Mutating a minibinder against a Leptospira Crp/Fnr regulator

The target, a Crp/Fnr family transcriptional regulator from Leptospira: MKFPKEVLQALESSIFFSLEKETYLPLIERGITVRFKAGQIVERKVGDPEYAGLVVSGFFRMYLFAESGRQITVRYTKRGDMMGIVGALSEEEKIGQPEETFVQALTDSEILALSFEDLRKYGKRSPELAWTFAKECARRTYAALRELYGVSFTSVRQRLARHLLVNATSGENPPFLSVTLSQQNLADSIGTVREVVVRELRNLKQEGLITGYRNRIEILDPIALHSVSEEGYK

The starting binder: DAEFALQVVQELAKRLFSELLKYAEENIDGASEEERSEIFDRVQAILSAVFGGGFTSSSSSSSSYSAFLRRFRRAVRDGRSFEF

Co-folded model of the target and the binder:
């Protein structure tokens, strides 16, 4: 095997899982390993080559600032997830990247950087690879439309976990995630009553996923909480 | 074939952008300043979740996406009806 064990594990958890190794190897072999410390924000520099990333290990969040100045976490990524692939493959529209999207490592993390140029080149050469990319882009688009129109058949527990993750703000060095909340506003936001929210928060606390004070919740295990939030999506 | 699969990606991106514009248009009429700001934040968050996360230069100010967001942000700030 030419790759480190962690890279092989990430590939097994990725969109490449179902492909023959010979299909994706030429692309993956061109990848560049990039490492990040917990709390590190991925730097964006004018003039640098454009890359998408396969998360080899660790945990990231993608966020932006609302007009009010508060942070909105838009996505979490873990081993096997791709970041930037839709942008890489949408070149003909010249859509560009959303302004001021930040990527922060929440743990010590590693990414395999895959250039936009290589993604396009090898996708054009391989129907199997191109369709794998198209399926991922479709999955991402479909998830976005569900988010936009508010699909309501997930459990209160799942909606609560998601709400905490989306509205979390990060401290720095080391990063921690916290949410300032009113329990009544939270109940209204996720479509339930206060008593159910109190019960579900107690459950998450007992599981070691969160801890908290009256109006402030700290996310102790964001990876596990993220898994709770995804139980109805995947 | 590979070319057709990559064209599907382009069409998905166009469809998402179109749906976001439709969502914004349907919800901005009669909205308060706070409600319009929330619509903008929601549109921006969804675009970021889908298109963001690459290791690239920041945004292109000349792209249709960037132009849309600037016009929408200005309308929210000024309290005007937004036109696409």
């Amino acid at each position: 095997m030419k790759f480190p064990k962690e890279v092989l594990q990430a590939l097994e958890s990725s969109i490449f899982f179902s492909l023959e190794k010979e299909t994706y190897l030429p692309l993956i072999e061109r990848g560049i390993t990039v490492r990040f410390k917990a709390g590190q924000i991925v730097e964006r520099k004018v003039g640098d080559p454009e890359y998408a990333g396969l998360v080899v290990s660790g945990f990231f969040r993608m966020y932006l600032f609302a007009e009010s100045g508060r942070q909105i976490t838009v996505r979490y990524t873990k081993r096997g997830d791709m970041m930037g692939i839709v942008g890489a493959l949408s070149e003909e529209e010249k859509i560009g990247q959303p302004e001021e999207t930040f990527v922060q490592a929440l743990t010590d993390s590693e990414i395999l950087a895959l250039s936009f140029e290589d993604l396009r080149k090898y996708g054009k050469r391989s129907p199997e690879l191109a369709w794998t990319f198209a399926k991922e882009c479709a999955r991402r688009t479909y998830a976005a439309l569900r988010e936009l129109y508010g699909v309501s058949f997930t459990s209160v527990r799942q909606r609560l976990a998601r709400h905490l993750l989306v509205n979390a703000t990060s401290g720095e060095n080391p990063p921690f995630l916290s949410v300032t909340l009113s329990q009544q506003n939270l109940a209204d936001s996720i479509g339930t009553v206060r008593e159910v929210v109190v019960r579900e928060l107690r459950n998450l606390k007992q599981e070691g996923l969160i801890t908290g004070y009256r109006n402030r919740i700290e996310i102790l295990d964001p990876i596990a909480l993220h898994s709770v939030s995804e139980e109805g999506y995947k | 074939d590979a070319e057709f699969a990559l064209q599907v990606v382009q069409e998905l991106a166009k469809r998402l952008f179109s749906e976001l514009l439709k969502y914004a248009e349907e919800n901005i009429d009669g909205a308060s300043e706070e409600e319009r700001s929330e619509i903008f934040d929601r549109v921006q968050a969804i675009l970021s979740a889908v298109f963001g996360g690459g290791f690239t230069s920041s945004s292109s100010s000349s792209s249709s996406y960037s132009a849309f967001l600037r016009r929408f942000r200005r309308a929210v700030r000024d309290g005007r009806s937004f036109e696409f």

The binder's first helix lies along a largely nonpolar helical stretch of the target, from K124 to Y149. Its second helix crosses toward target L64, E67 and T101, and the following loop runs beside target Y51. Every structure and outcome here is a computed prediction, with no experiment behind it.

The predicted consequence of L12->H with I46->L is a loss of binding. Binder L12 rests against target C137 and A138, while histidine trades C137 for T141, and L46 keeps isoleucine's partners. A polar ring may suit this nonpolar patch poorly, though the paired mutation could also be responsible.

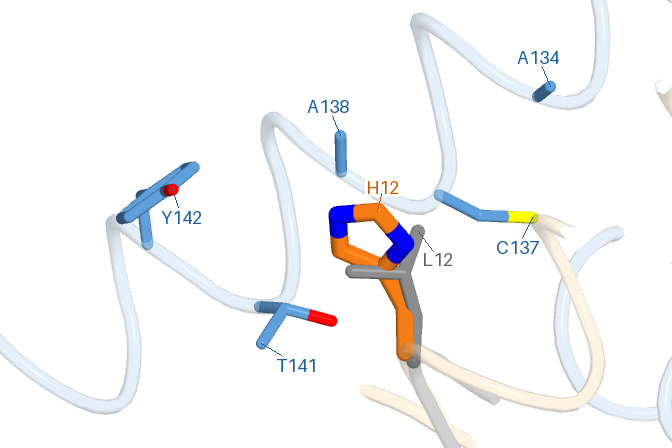
L12->H near target C137, A138 and T141, with the old side chain gray, the new one orange and the target blue. Dashes in these pictures mark polar contacts in a single prediction; the description keeps to bonds found in a majority of the models.

For R42->Y with A49->F, predicted binding falls below the running best. Binder R42 hydrogen-bonds to the backbone of target E147 and L148, and tyrosine keeps only the E147 bond. F49 reaches more target surface but loses its backbone hydrogen bond to target R140, so the added bulk may not fit comfortably.

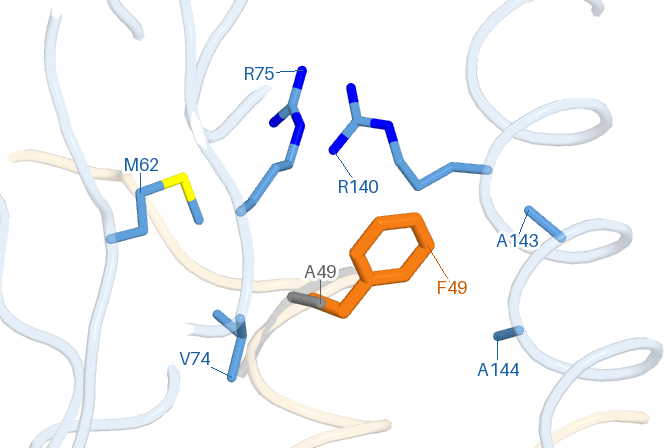
A49->F among target V74, R75, R140 and A144.

The model suggests that A2->E with V50->L hinders recognition. Binder E2 keeps target K124 but leaves P127, while L50 adds target R140 to V86. The first helix also slips from target A130, W131 and A134, which may explain the loss.

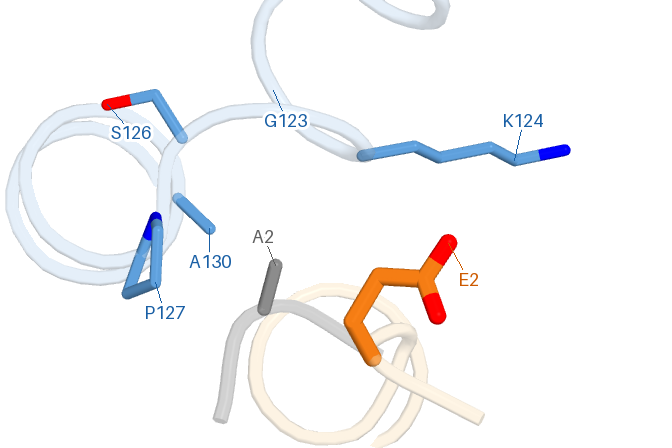
A2->E beside target K124 and P127.

With D1->N and Y65->V, affinity will probably stay put. Binder position 1 only grazes the target either way. V65 still touches target I95 and P98 and adds a backbone hydrogen bond to I95, so the aromatic ring seems dispensable.

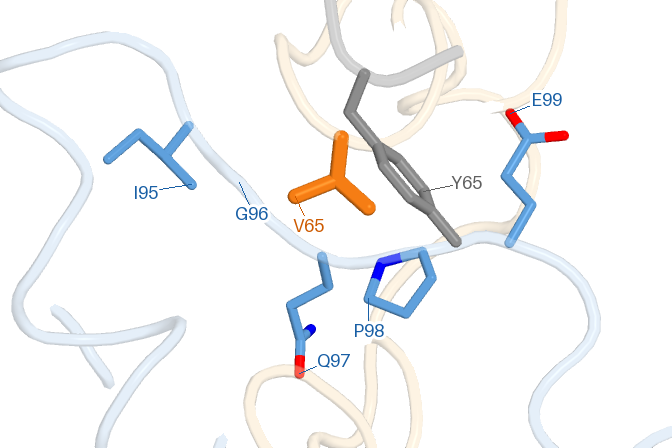
Y65->V near target I95 and P98.

The V9->L, F51->L variant's predicted affinity drops sharply. Both leucines keep the old partners: target L89, A134 and C137 for position 9, and V86, I95 and P98 for position 51. Binder Q10 loses its hydrogen bond to target L89, and the first helix loosens. Side-chain shape may matter, but the contacts hardly explain so large a fall.

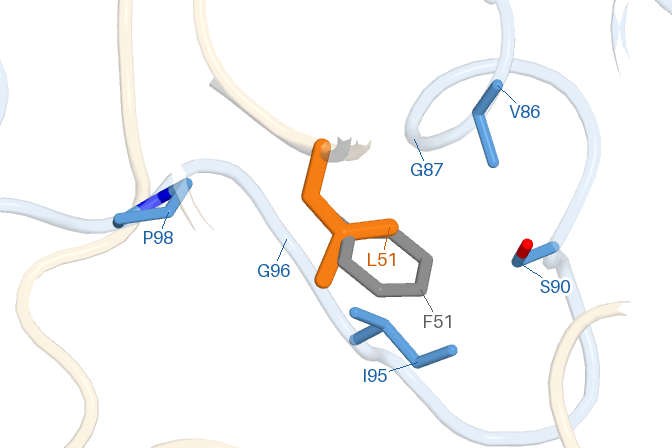
F51->L among target V86, I95 and P98.

For F55->I with T56->E, the computed effect on complex formation is negligible. Binder I55 gives up target G53 and I111 and picks up target R44, retaining the backbone hydrogen bond to Y51. E56 places like charge near target E50 but also reaches F116, so the effects may cancel.

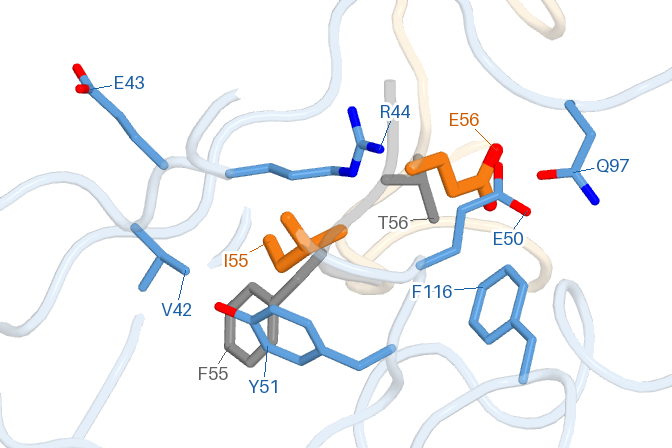
F55->I and T56->E near target V42, E50, Y51 and F116.

R15->L with T56->G gives a predicted gain, and both mutations enter the running best. Binder R15 makes no lasting contact, while leucine brushes target L145. G56 gives up threonine's packing against target E50 and only skims that loop. Glycine's flexibility may help the binder settle, as F55 and S63 gain contacts, but neither mutation is tested alone.

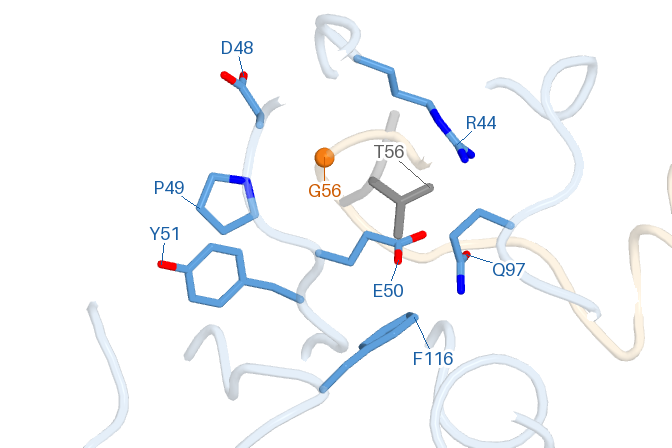
T56->G beside target R44, D48, P49 and E50.

The model suggests that E3->L with F55->S leaves recognition essentially unchanged. Binder position 3 stays clear of the target. S55 sheds all of phenylalanine's packing, including target V42, M83 and I111, yet keeps the backbone hydrogen bond to Y51. As with isoleucine, the main chain may matter more than the ring.

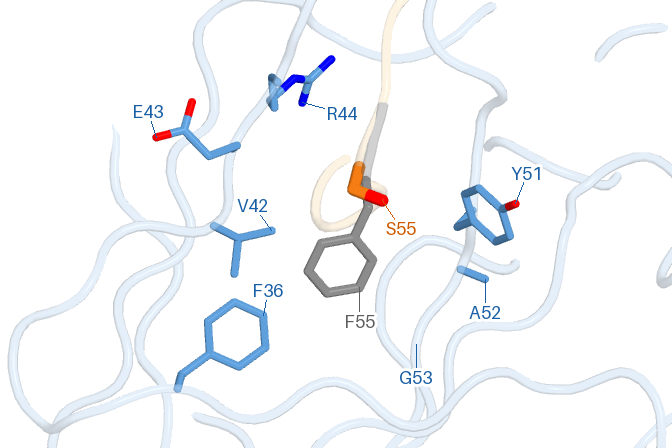
F55->S near target V42, Y51 and G53.

With S58->K and S66->V, affinity is again expected to hold. Binder S58 only brushes target E50, and lysine forms no lasting pair with it. Position 66 is off the interface before and after.

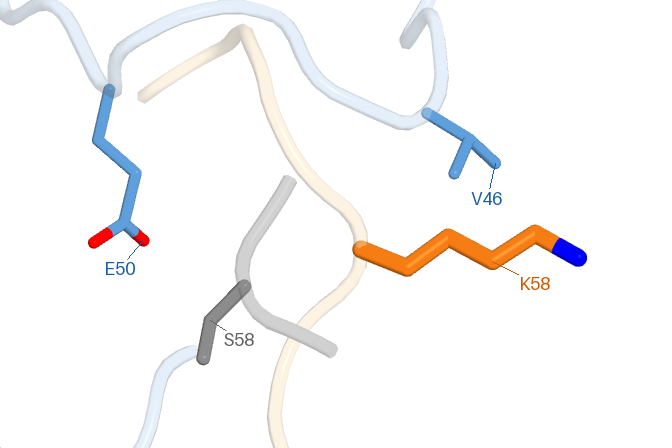
S58->K near target V46 and E50.

The Q44->R, S57->R variant's predicted affinity increases, and it becomes the running best. At binder position 44, a hydrogen bond to target E100 becomes a salt bridge, joined by a hydrogen bond to the backbone of target F65. Where S57 only skims the target, R57 lies against target R44 and V46 and pairs its backbone with G47 and D48. Either anchor could account for the gain.

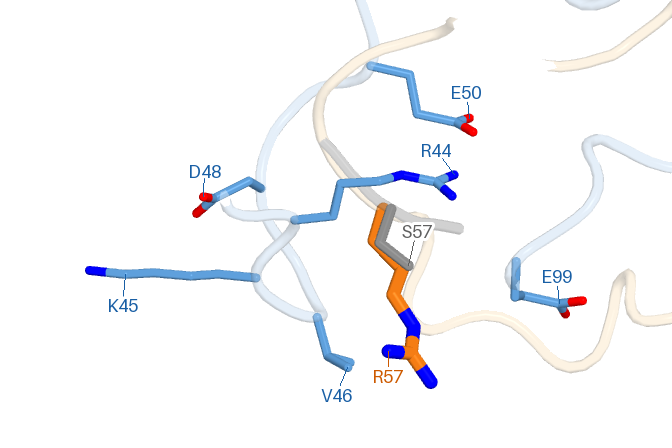
S57->R alongside target R44, V46 and D48.

S48->A with S60->D brings a predicted loss. Binder A48 still touches target T101 but lacks the hydroxyl to hydrogen-bond with it, and binder S37 loses its bond to target E67. Position 60 makes no contact either way, so the missing hydroxyl is the likelier cause.

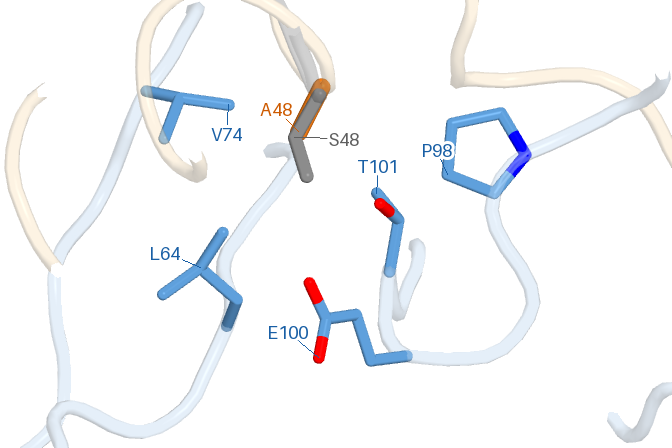
S48->A beside target T101.

For V9->T with F84->Y, modelled binding is weaker than for the running best. Binder T9 keeps target L89 and C137 but loses A134, and Y84 leaves target K94. Threonine has valine's shape, so its polarity may be unwelcome here, although the tyrosine could share the blame.

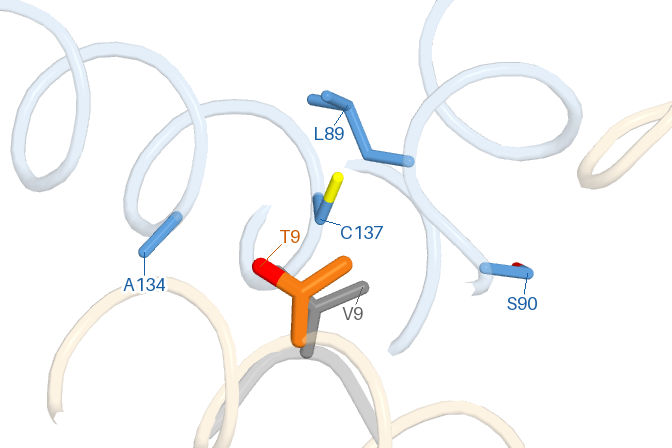
V9->T among target L89, A134 and C137.

The model suggests that S48->A with F55->S hinders recognition. The binder again loses its hydrogen bond to target T101, while S55 keeps only its backbone bond to target Y51. Since F55->S is tolerated in an earlier background and both variants carrying A48 fall back, suspicion rests mainly on position 48.

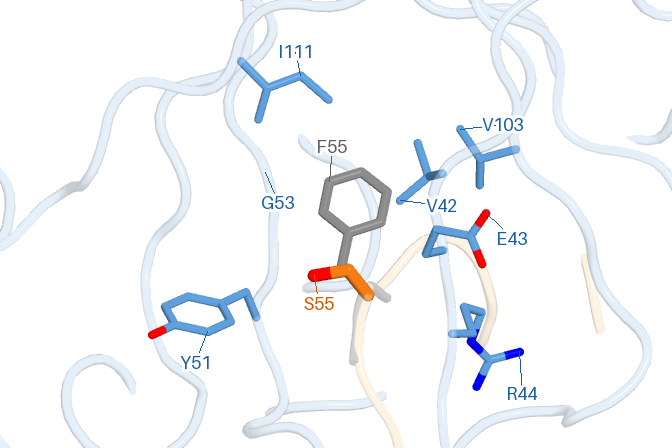
F55->S near target V42, Y51, V103 and I111.

With Y23->L and S64->G, affinity will probably decrease. Binder L23 still touches target L148, but nearby L16 loses target L145. G64 exchanges packing against target I95 for a backbone bond to K94. Thinner packing or a glycine-weakened third helix could be the cause.

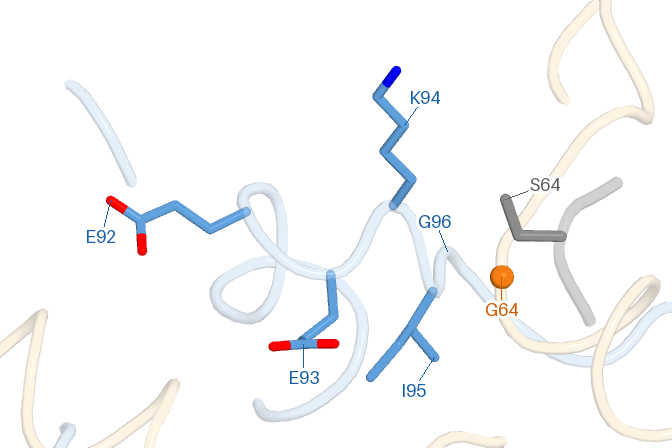
S64->G beside target K94 and I95.

The R44->N, I46->V variant's predicted affinity decreases. Binder N44 only brushes target L64, losing the E100 salt bridge and the F65 hydrogen bond, while V46 loses target E147. This fits a need for reach and charge at position 44, without isolating it.

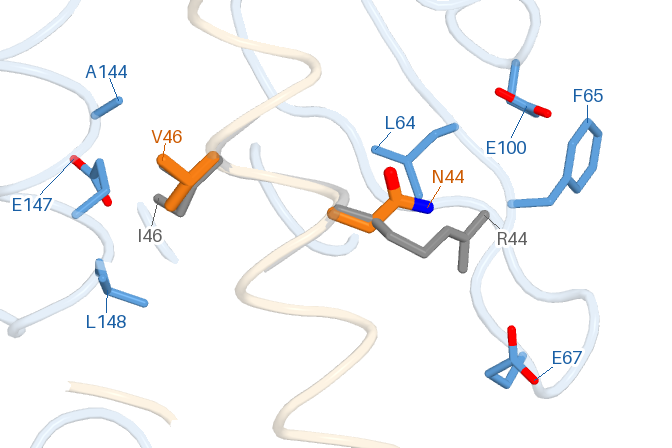
R44->N and I46->V near target L64, F65, E100 and E147.

For D1->S with R42->E, the computed consequence is a loss. Binder position 1 remains peripheral, but E42 abandons target E147 and L148 altogether. Glutamate cannot donate arginine's hydrogen bonds to the backbone and may be repelled by E147, making it the likely cause.

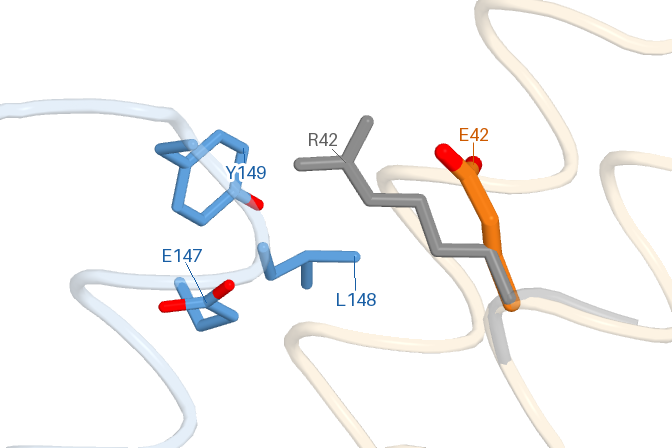
R42->E near target E147, L148 and Y149.

The best design overall carries R15->L, Q44->R, T56->G and S57->R. It has a confidently modelled interface and is predicted to bind better than the start.

Its sequence: DAEFALQVVQELAKLLFSELLKYAEENIDGASEEERSEIFDRVRAILSAVFGGGFGRSSSSSSSYSAFLRRFRRAVRDGRSFEF

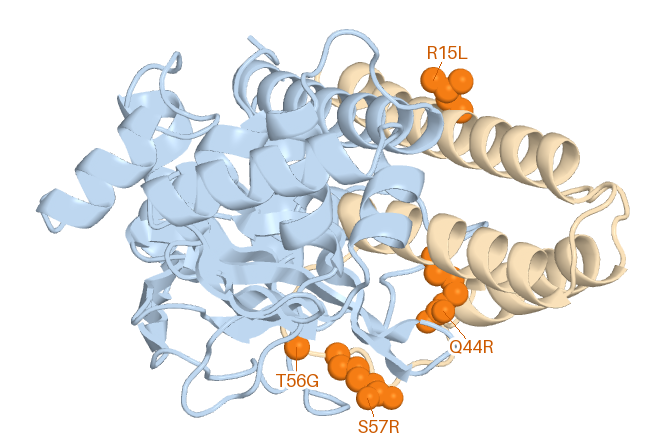
The final complex, with the target pale blue, the binder pale orange and side chains that differ from the start as orange spheres.

The predictions favor a binder that combines fitted nonpolar packing with directed polar contacts, though paired mutations make each assignment an inference. Along the target's helical face, they favor binder V9, L12, Y23 and I46, with F51 against target V86, I95 and P98. Position 42 wants arginine to bond with the backbone of target E147 and L148, position 44 arginine to reach target E100, and position 48 a hydroxyl for target T101. The loop does best with G56 and R57 and seems to rely on backbone pairing, while positions 55 and 65 tolerate smaller side chains.

The predictions argue against polar residues at binder positions 9 and 12, extra bulk at 49 and 50, glutamate at 42, a short side chain at 44 and alanine at 48. Even leucine at 9 and 51 together is strongly disfavored, so hydrophobicity alone appears insufficient for this target.